Designing a minibinder against the immunity protein of metallopeptidase 4 toxin

An aspartate sits between a proline and a valine near the end of the target chain, a negative charge in an otherwise nonpolar tail. Nearby strands present phenylalanine, methionine and leucine, along with several polar side chains. This site belongs to the immunity protein of metallopeptidase 4 toxin from Enterobacteriaceae, and the sequence may represent a single domain.

Target sequence: MIKHNKITIEMALDLARRELELREIPYIKNSLHANYSYKSISIGSKQGWLISAKLKVPETFEPDMIFIEISDPEGFINIPDVL

Starting binder, 71 residues: MSEEDRRELEFLLRILDEWRNLYNIFLDIKEHPEDSDMTPEDYERMYRFIRRARRRIIKELRKFLRRVASQ

Co-folded model of the target and the binder:
């Protein structure tokens, strides 16, 4: 049997948290939510994790959410910038 | 157009392209729900947010282009 997810959900969450910290993006630490896609990721092998995080911003600020894409198995990371 | 205007244009176009790609990810998930573990609730919440973000980026680009064209 071939295992499809080399990057586990916990590895993906750890990668996302580390990247957010490295880029000094203020986020709410327990707000991360992860979804896996086999075909829709924009980088690498096109499969991997799409992770959302709430930003530590005033309530009226938009955007208040940011997205982290992590390709599986490569671990390439893409974070669409915000205004 | 000034060099600062050129840099702002490049930034706006890059951001627009990044969020268009993200929007397309969500459209693909909607059209092929068997290829992801995203629930309809997750999809709707994130899609609503992405739509608003794209709308704001487009508004800012239009404002920039009108300003530059008036020079």
């Amino acid at each position: 049997m071939i295992k499809h997810n080399k990057i586990t959900i916990e590895m993906a969450l750890d990668l996302a948290r580390r990247e957010l910290e490295l880029r000094e993006i203020p986020y709410i630490k327990n707000s991360l939510h992860a979804n896996y896609s086999y075909k829709s990721i924009s980088i690498g092998s096109k499969q991997g994790w799409l992770i959302s995080a709430k930003l530590k911003v005033p309530e009226t600020f938009e955007p208040d959410m940011i997205f982290i894409e992590i390709s599986d198995p490569e671990g390439f990371i893409n974070i669409p910038d915000v205004l | 157009m000034s060099e600062e205007d050129r840099r702002e244009l490049e930034f706006l176009l890059r951001i627009l392209d990044e969020w268009r790609n993200l929007y397309n990810i969500f459209l693909d998930i909607k059209e092929h729900p068997e290829d992801s573990d995203m629930t309809p609730e997750d999809y709707e919440r994130m899609y609503r947010f992405i739509r608003r973000a794209r709308r704001r980026i487009i508004k800012e680009l239009r404002k920039f282009l009108r300003r530059v064209a008036s020079q």

Every structure and outcome here reflects a computed view of the interface, not a laboratory measurement. Target residues are always identified as such, and all others belong to the binder.

The starting design, which is the first lead, meets the target with two helices and their connecting loop. Helix 1 runs from target Asp81 past target Phe67 to target Ser40. The loop forms backbone hydrogen bonds with target Tyr36 and Tyr38, and helix 2 returns across target Met65 toward target Leu83.

In round 1, p.Ser36Val + p.Phe49Trp is a predicted setback for binding. Loop residue 36 still rests on target Ser37, and the tryptophan in helix 2 adds target Ile66 to the phenylalanine's partners, target Pro63, Met65 and Phe67. However, Asp28 and Asp37 lose hydrogen bonds to target Ser40 and Asn35, respectively. The larger ring may disturb the fit, although the valine could also be responsible.

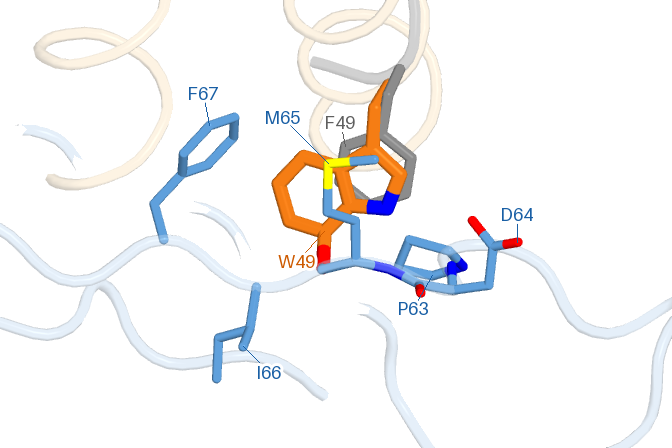
Substitution p.Phe49Trp, with the old side chain gray, the new one orange and target Pro63 through Phe67 blue. Only one of the repeated predictions is pictured each time, with dashes for its possible hydrogen bonds; the text goes by what most predictions agree on, which may be fewer bonds.

With p.Asp35Val + p.Ile57Ala in round 2, binding is expected to decrease relative to the current lead. The binder shifts, and loop residue 35 trades its backbone bond to target Tyr38 and contact with target Lys39 for packing against target Tyr36. In helix 2, alanine cannot maintain isoleucine's contact with target Leu83. Either loss could matter.

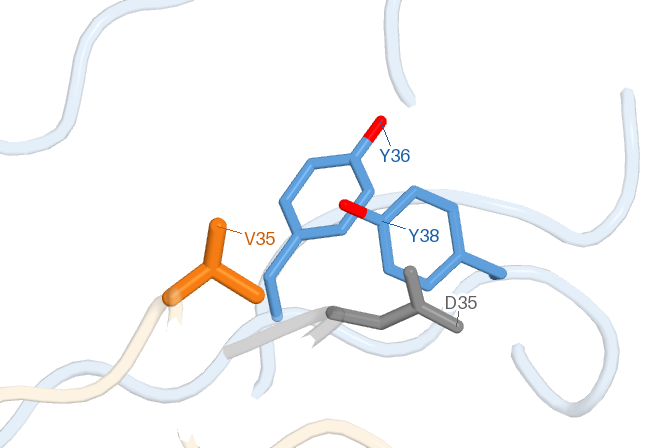
Substitution p.Asp35Val near target Tyr36 and Tyr38, with the old binder overlaid on the new pose.

In round 3, the predicted effect of p.Ile15Lys + p.Ile29Pro is greatly reduced target engagement. These helix 1 isoleucines lie against target Asp81 and Ser40 in the lead, but the variant cannot be placed reliably. Proline lacks the amide hydrogen used in helical bonding and may distort the helix, though its effect is not separated from the lysine's.

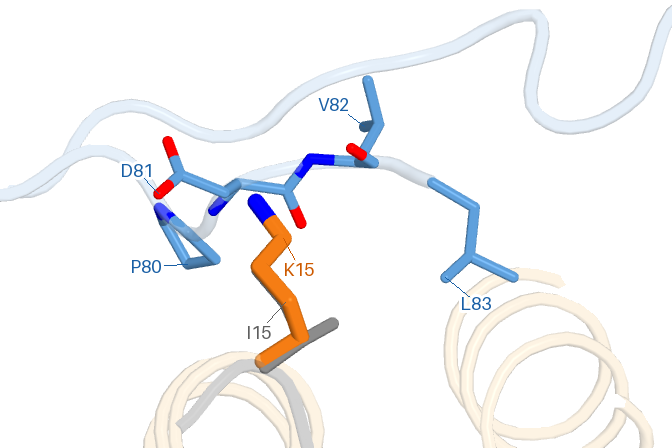
Substitution p.Ile15Lys near target Pro80 through Leu83, with the variant overlaid on the earlier pose.

According to the model, p.Ile29Val + p.Asp37Ser leaves binding about the same in round 4. Residue 29 moves from target Ser40 to target Asn35, Tyr36 and Ser37. Residue 37 gives up its hydrogen bonds to target Asn35 and Tyr36 and only grazes target His33 and Ala34. New packing may offset the lost bonds.

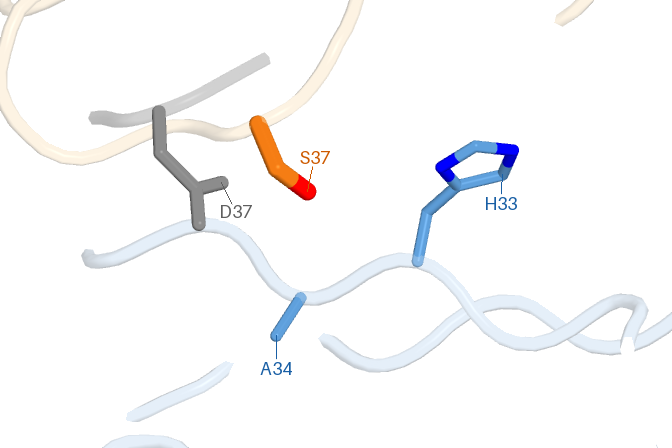
Substitution p.Asp37Ser beside target His33 and Ala34, with the old binder overlaid on the new pose.

The round 5 variant, p.Ile57Gly, is predicted to bind more loosely. Isoleucine nestles against target Leu83, which glycine scarcely reaches. This lone substitution shows that position 57 matters, probably through nonpolar packing, helix stability or both. The setback with alanine, a good helix former, is consistent with a role for packing.

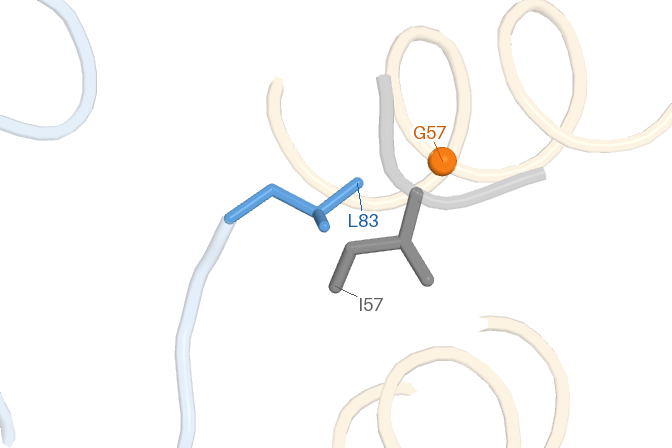
Substitution p.Ile57Gly beside target Leu83.

Introduced in round 6, p.Ile15Ser + p.Glu18Ile is a large setback for predicted binding. In the lead, Ile15 leans on target Asp81, while Glu18 contacts target Pro80 and hydrogen-bonds to the backbone of target Asp81. The variant has no dependable placement, so a weakened hold on the target's tail is only an inference.

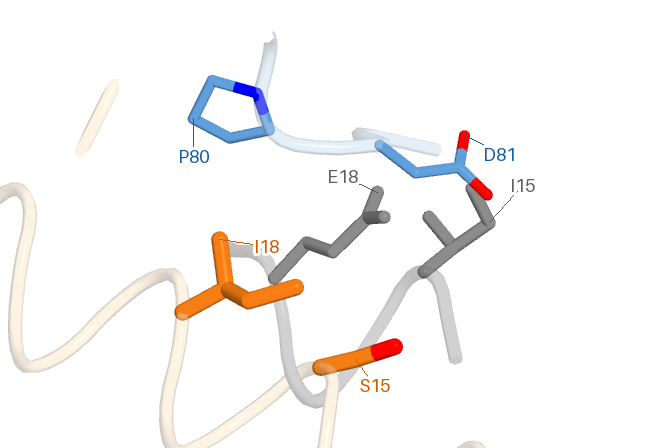
Substitutions p.Ile15Ser + p.Glu18Ile beside target Pro80 and Asp81.

With p.Asp42Thr + p.Arg52Lys in round 7, binding is expected to stay level with the current lead. Helix 2 loses the Asp42 hydrogen bonds to target His33 and Asn35 and the Arg52 salt bridge to target Glu62, leaving only glancing contacts. Met46 gains packing against target Ser52 and Met65. These polar links therefore appear replaceable, perhaps because water competes for them.

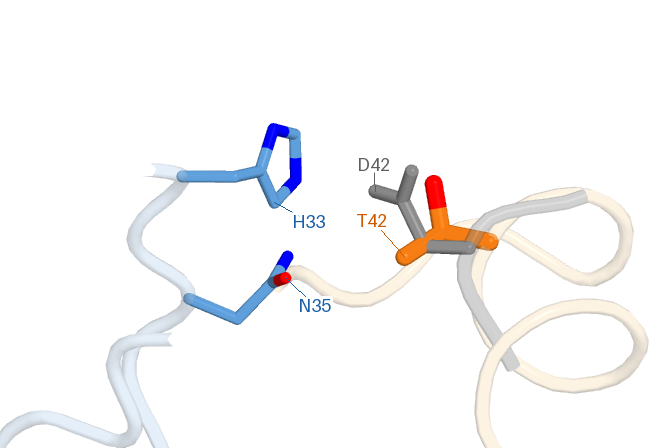
Substitution p.Asp42Thr beside target His33 and Asn35.

In round 8, modelled engagement with p.Ile15Arg + p.Phe49Leu is comparable to the lead's. Arginine merely brushes target Asp81 and Val82, replacing isoleucine's packing without forming a salt bridge. Leucine keeps only target Met65 of the ring's partners. The binder shifts, and fresh contacts, such as Leu22 with target Leu50, may compensate.

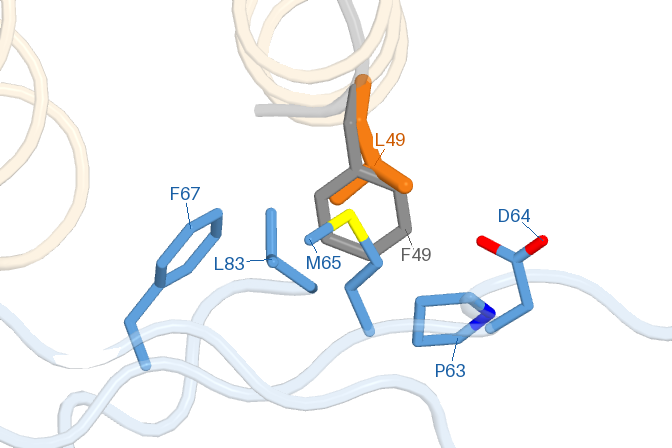
Substitution p.Phe49Leu among target Pro63, Asp64, Met65, Phe67 and Leu83.

The model indicates that p.Glu18Asp + p.Phe49Gly decreases binding in round 9. Asp18 preserves the contact with target Pro80 and the bond to the target Asp81 backbone, but Gly49 has no lasting partner. The pose shifts, and Trp19 loses its hold on target Phe67, Pro80 and Asp81. Removing the side chain that covers target Met65 is a plausible cause, though not an isolated one.

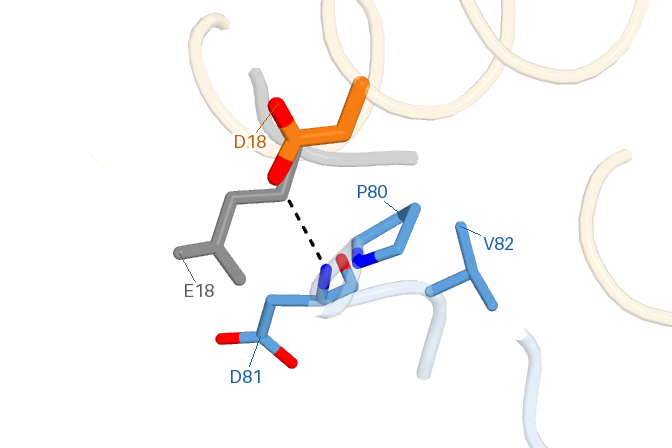
Substitution p.Glu18Asp beside target Pro80, Asp81 and Val82.

As for p.Ile15Val + p.Asp37Leu in round 10, the prediction is looser binding. Residue 15 moves from target Asp81 to target Leu83. Leu37 reaches target Ile9 and bonds to target Asn35 through its own backbone, but the loop's backbone bonds to target Tyr36 and Tyr38 disappear. Since the variant with serine at position 37 holds level, this wider loss of pairing may matter more than the aspartate itself.

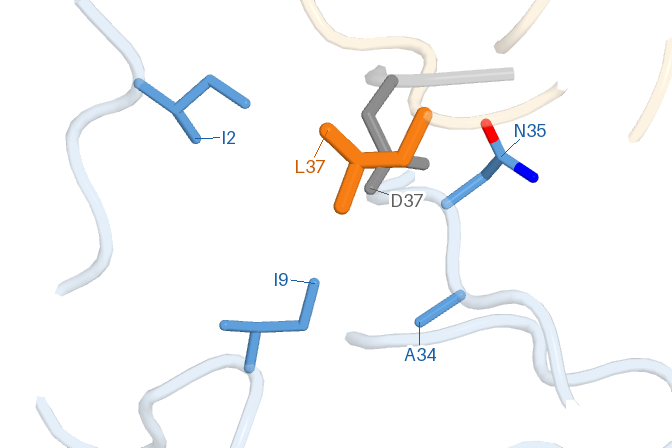
Substitution p.Asp37Leu near target Ile2, Ile9, Ala34 and Asn35, with the old binder overlaid on the new pose.

In round 11, p.Phe49His is a predicted improvement for binding and gives a new lead. Histidine gives up phenylalanine's contacts with target Pro63 and Phe67, but stays against target Met65 and hydrogen-bonds to target Asp64. Ala53 now meets target Pro63, while the Arg52 salt bridge lapses. A compact ring with polar nitrogens seems to suit this border between nonpolar and acidic surface.

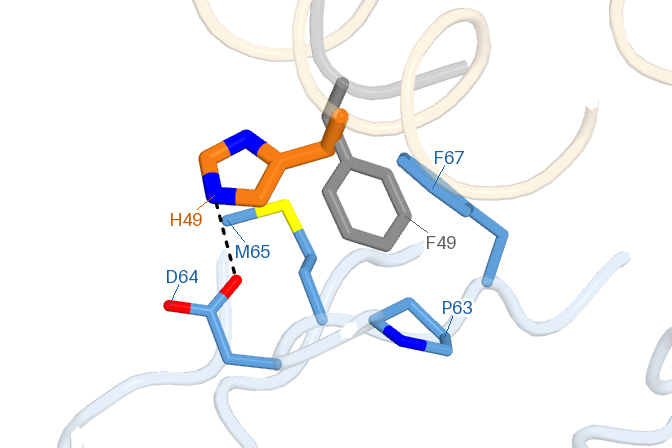
Substitution p.Phe49His among target Pro63, Asp64, Met65 and Phe67.

Once p.Glu18Gln + p.Trp19Tyr is added in round 12, binding is expected to increase, and both substitutions join His49 in the lead. Glutamine keeps glutamate's contacts while replacing a like-charge encounter with a hydrogen bond to target Asp81. Tyrosine retains only target Pro80 of tryptophan's partners. Elsewhere, Phe11 meets target Asp81, and Asn21 bonds to target Ser42 and Glu69. Relief of repulsion is a reasonable explanation, but the tyrosine may contribute.

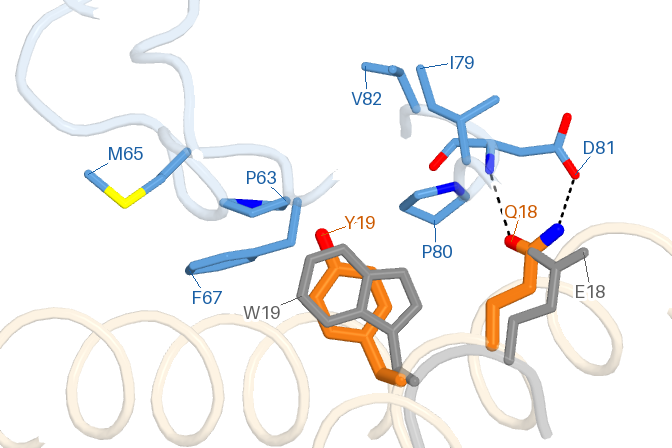
Substitutions p.Glu18Gln + p.Trp19Tyr near target Phe67, Pro80, Asp81 and their neighbors.

In round 13, the computed effect of p.Ile25Val + p.Ile29Leu is improved engagement, and both are carried forward. Valine largely withdraws from target Ser40, Ser42 and Glu69, while residue 29 stays against target Ser40. Asn21 loses its new bonds, but Asp42 and the Asp37 backbone bond to target Asn35, and Arg45 meets target Met65. Less bulk over this polar patch may let the loop and helix 2 settle, although neither substitution is tested alone.

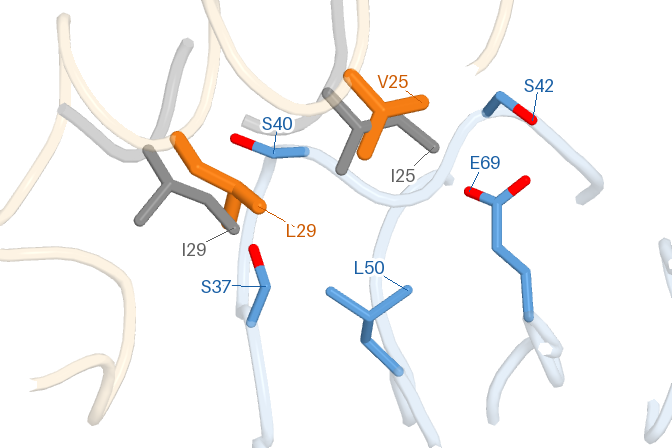
Substitutions p.Ile25Val + p.Ile29Leu near target Ser37, Ser40, Ser42, Leu50 and Glu69.

According to the model, p.Ala53Ser leaves binding essentially unaffected in round 14, so the lead keeps alanine. The helix 2 contact with target Pro63 becomes marginal, and Arg56 stops packing against target Glu62. Neither contact appears decisive.

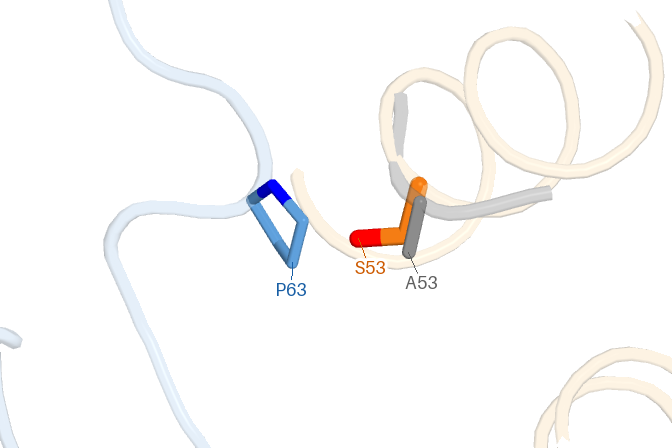
Substitution p.Ala53Ser beside target Pro63.

The round 15 variant, p.Leu22Asp + p.Asp42Asn, is predicted to bind far more loosely. In helix 1, a leucine resting on target Phe67 becomes a carboxylate close to the similarly charged target Glu69. Asn42 keeps a bond to target Asn35 but loses target His33. Because threonine at position 42 is tolerated in round 7, lost packing and added repulsion at position 22 are the likelier cause.

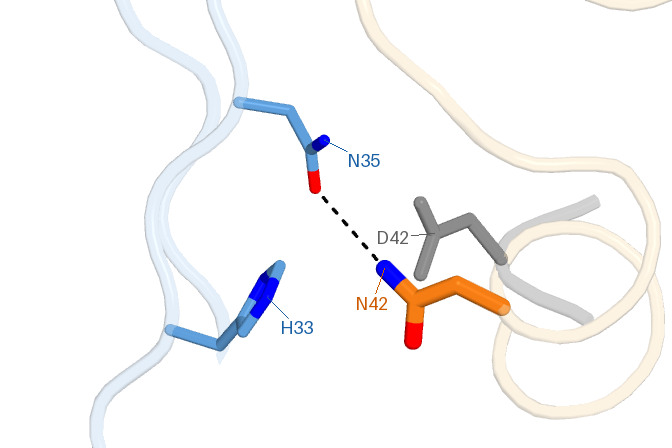
Substitution p.Asp42Asn beside target His33 and Asn35.

Introduced in round 16, p.Leu12Met is a setback for predicted binding. Either side chain at this helix 1 position only skims target Leu83. Elsewhere, the Asp37 backbone loses target Asn35 and Arg56 loses target Leu83, while His49 and Glu60 gain contacts. These mixed changes do not clearly explain the result.

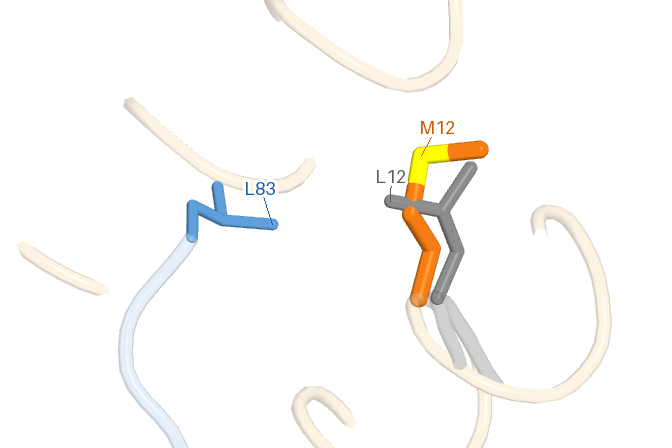
Substitution p.Leu12Met beside target Leu83.

The best design overall is the round 13 lead, p.Glu18Gln + p.Trp19Tyr + p.Ile25Val + p.Ile29Leu + p.Phe49His. Its predicted binding is far better than the starting design's, and its interface is modelled with confidence. In this complex His49 lies against target Met65 and Phe67 without the bond to target Asp64, so that bond may not be the source of its advantage. The Arg52 salt bridge is present again.

Final sequence: MSEEDRRELEFLLRILDQYRNLYNVFLDLKEHPEDSDMTPEDYERMYRHIRRARRRIIKELRKFLRRVASQ

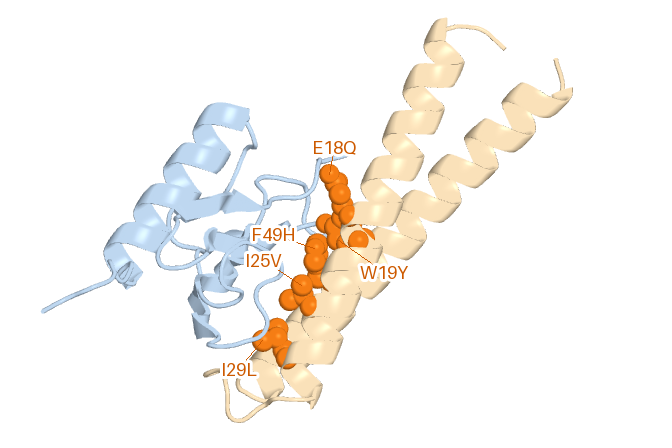
The whole final complex, with the target pale blue, the binder pale orange and the side chains that differ from the start shown as orange spheres.

The predictions favor a binder that holds the target's tail, covers its nonpolar strand surface and pairs with its exposed backbone. Around target Pro80, Asp81 and Leu83, this means a positive Arg14, nonpolar Phe11, Ile15 and Ile57, and a neutral hydrogen-bonding Gln18 accompanied by Tyr19. Over target Phe67 and Met65, it means hydrophobic Leu22 and Met46 and a compact polar ring at position 49. Near target Ser40, the predictions favor Val25 together with Leu29, followed by a loop whose residues 35 and 37 bond to the backbone of target Tyr38 and Tyr36.

They disfavor shrinking residue 57 and placing methionine at 12. With less certainty, because these changes come in pairs, they also disfavor an acid at 22, proline at 29, glycine or tryptophan at 49, nonpolar replacements for the loop aspartates, and serine at 15 combined with isoleucine at 18.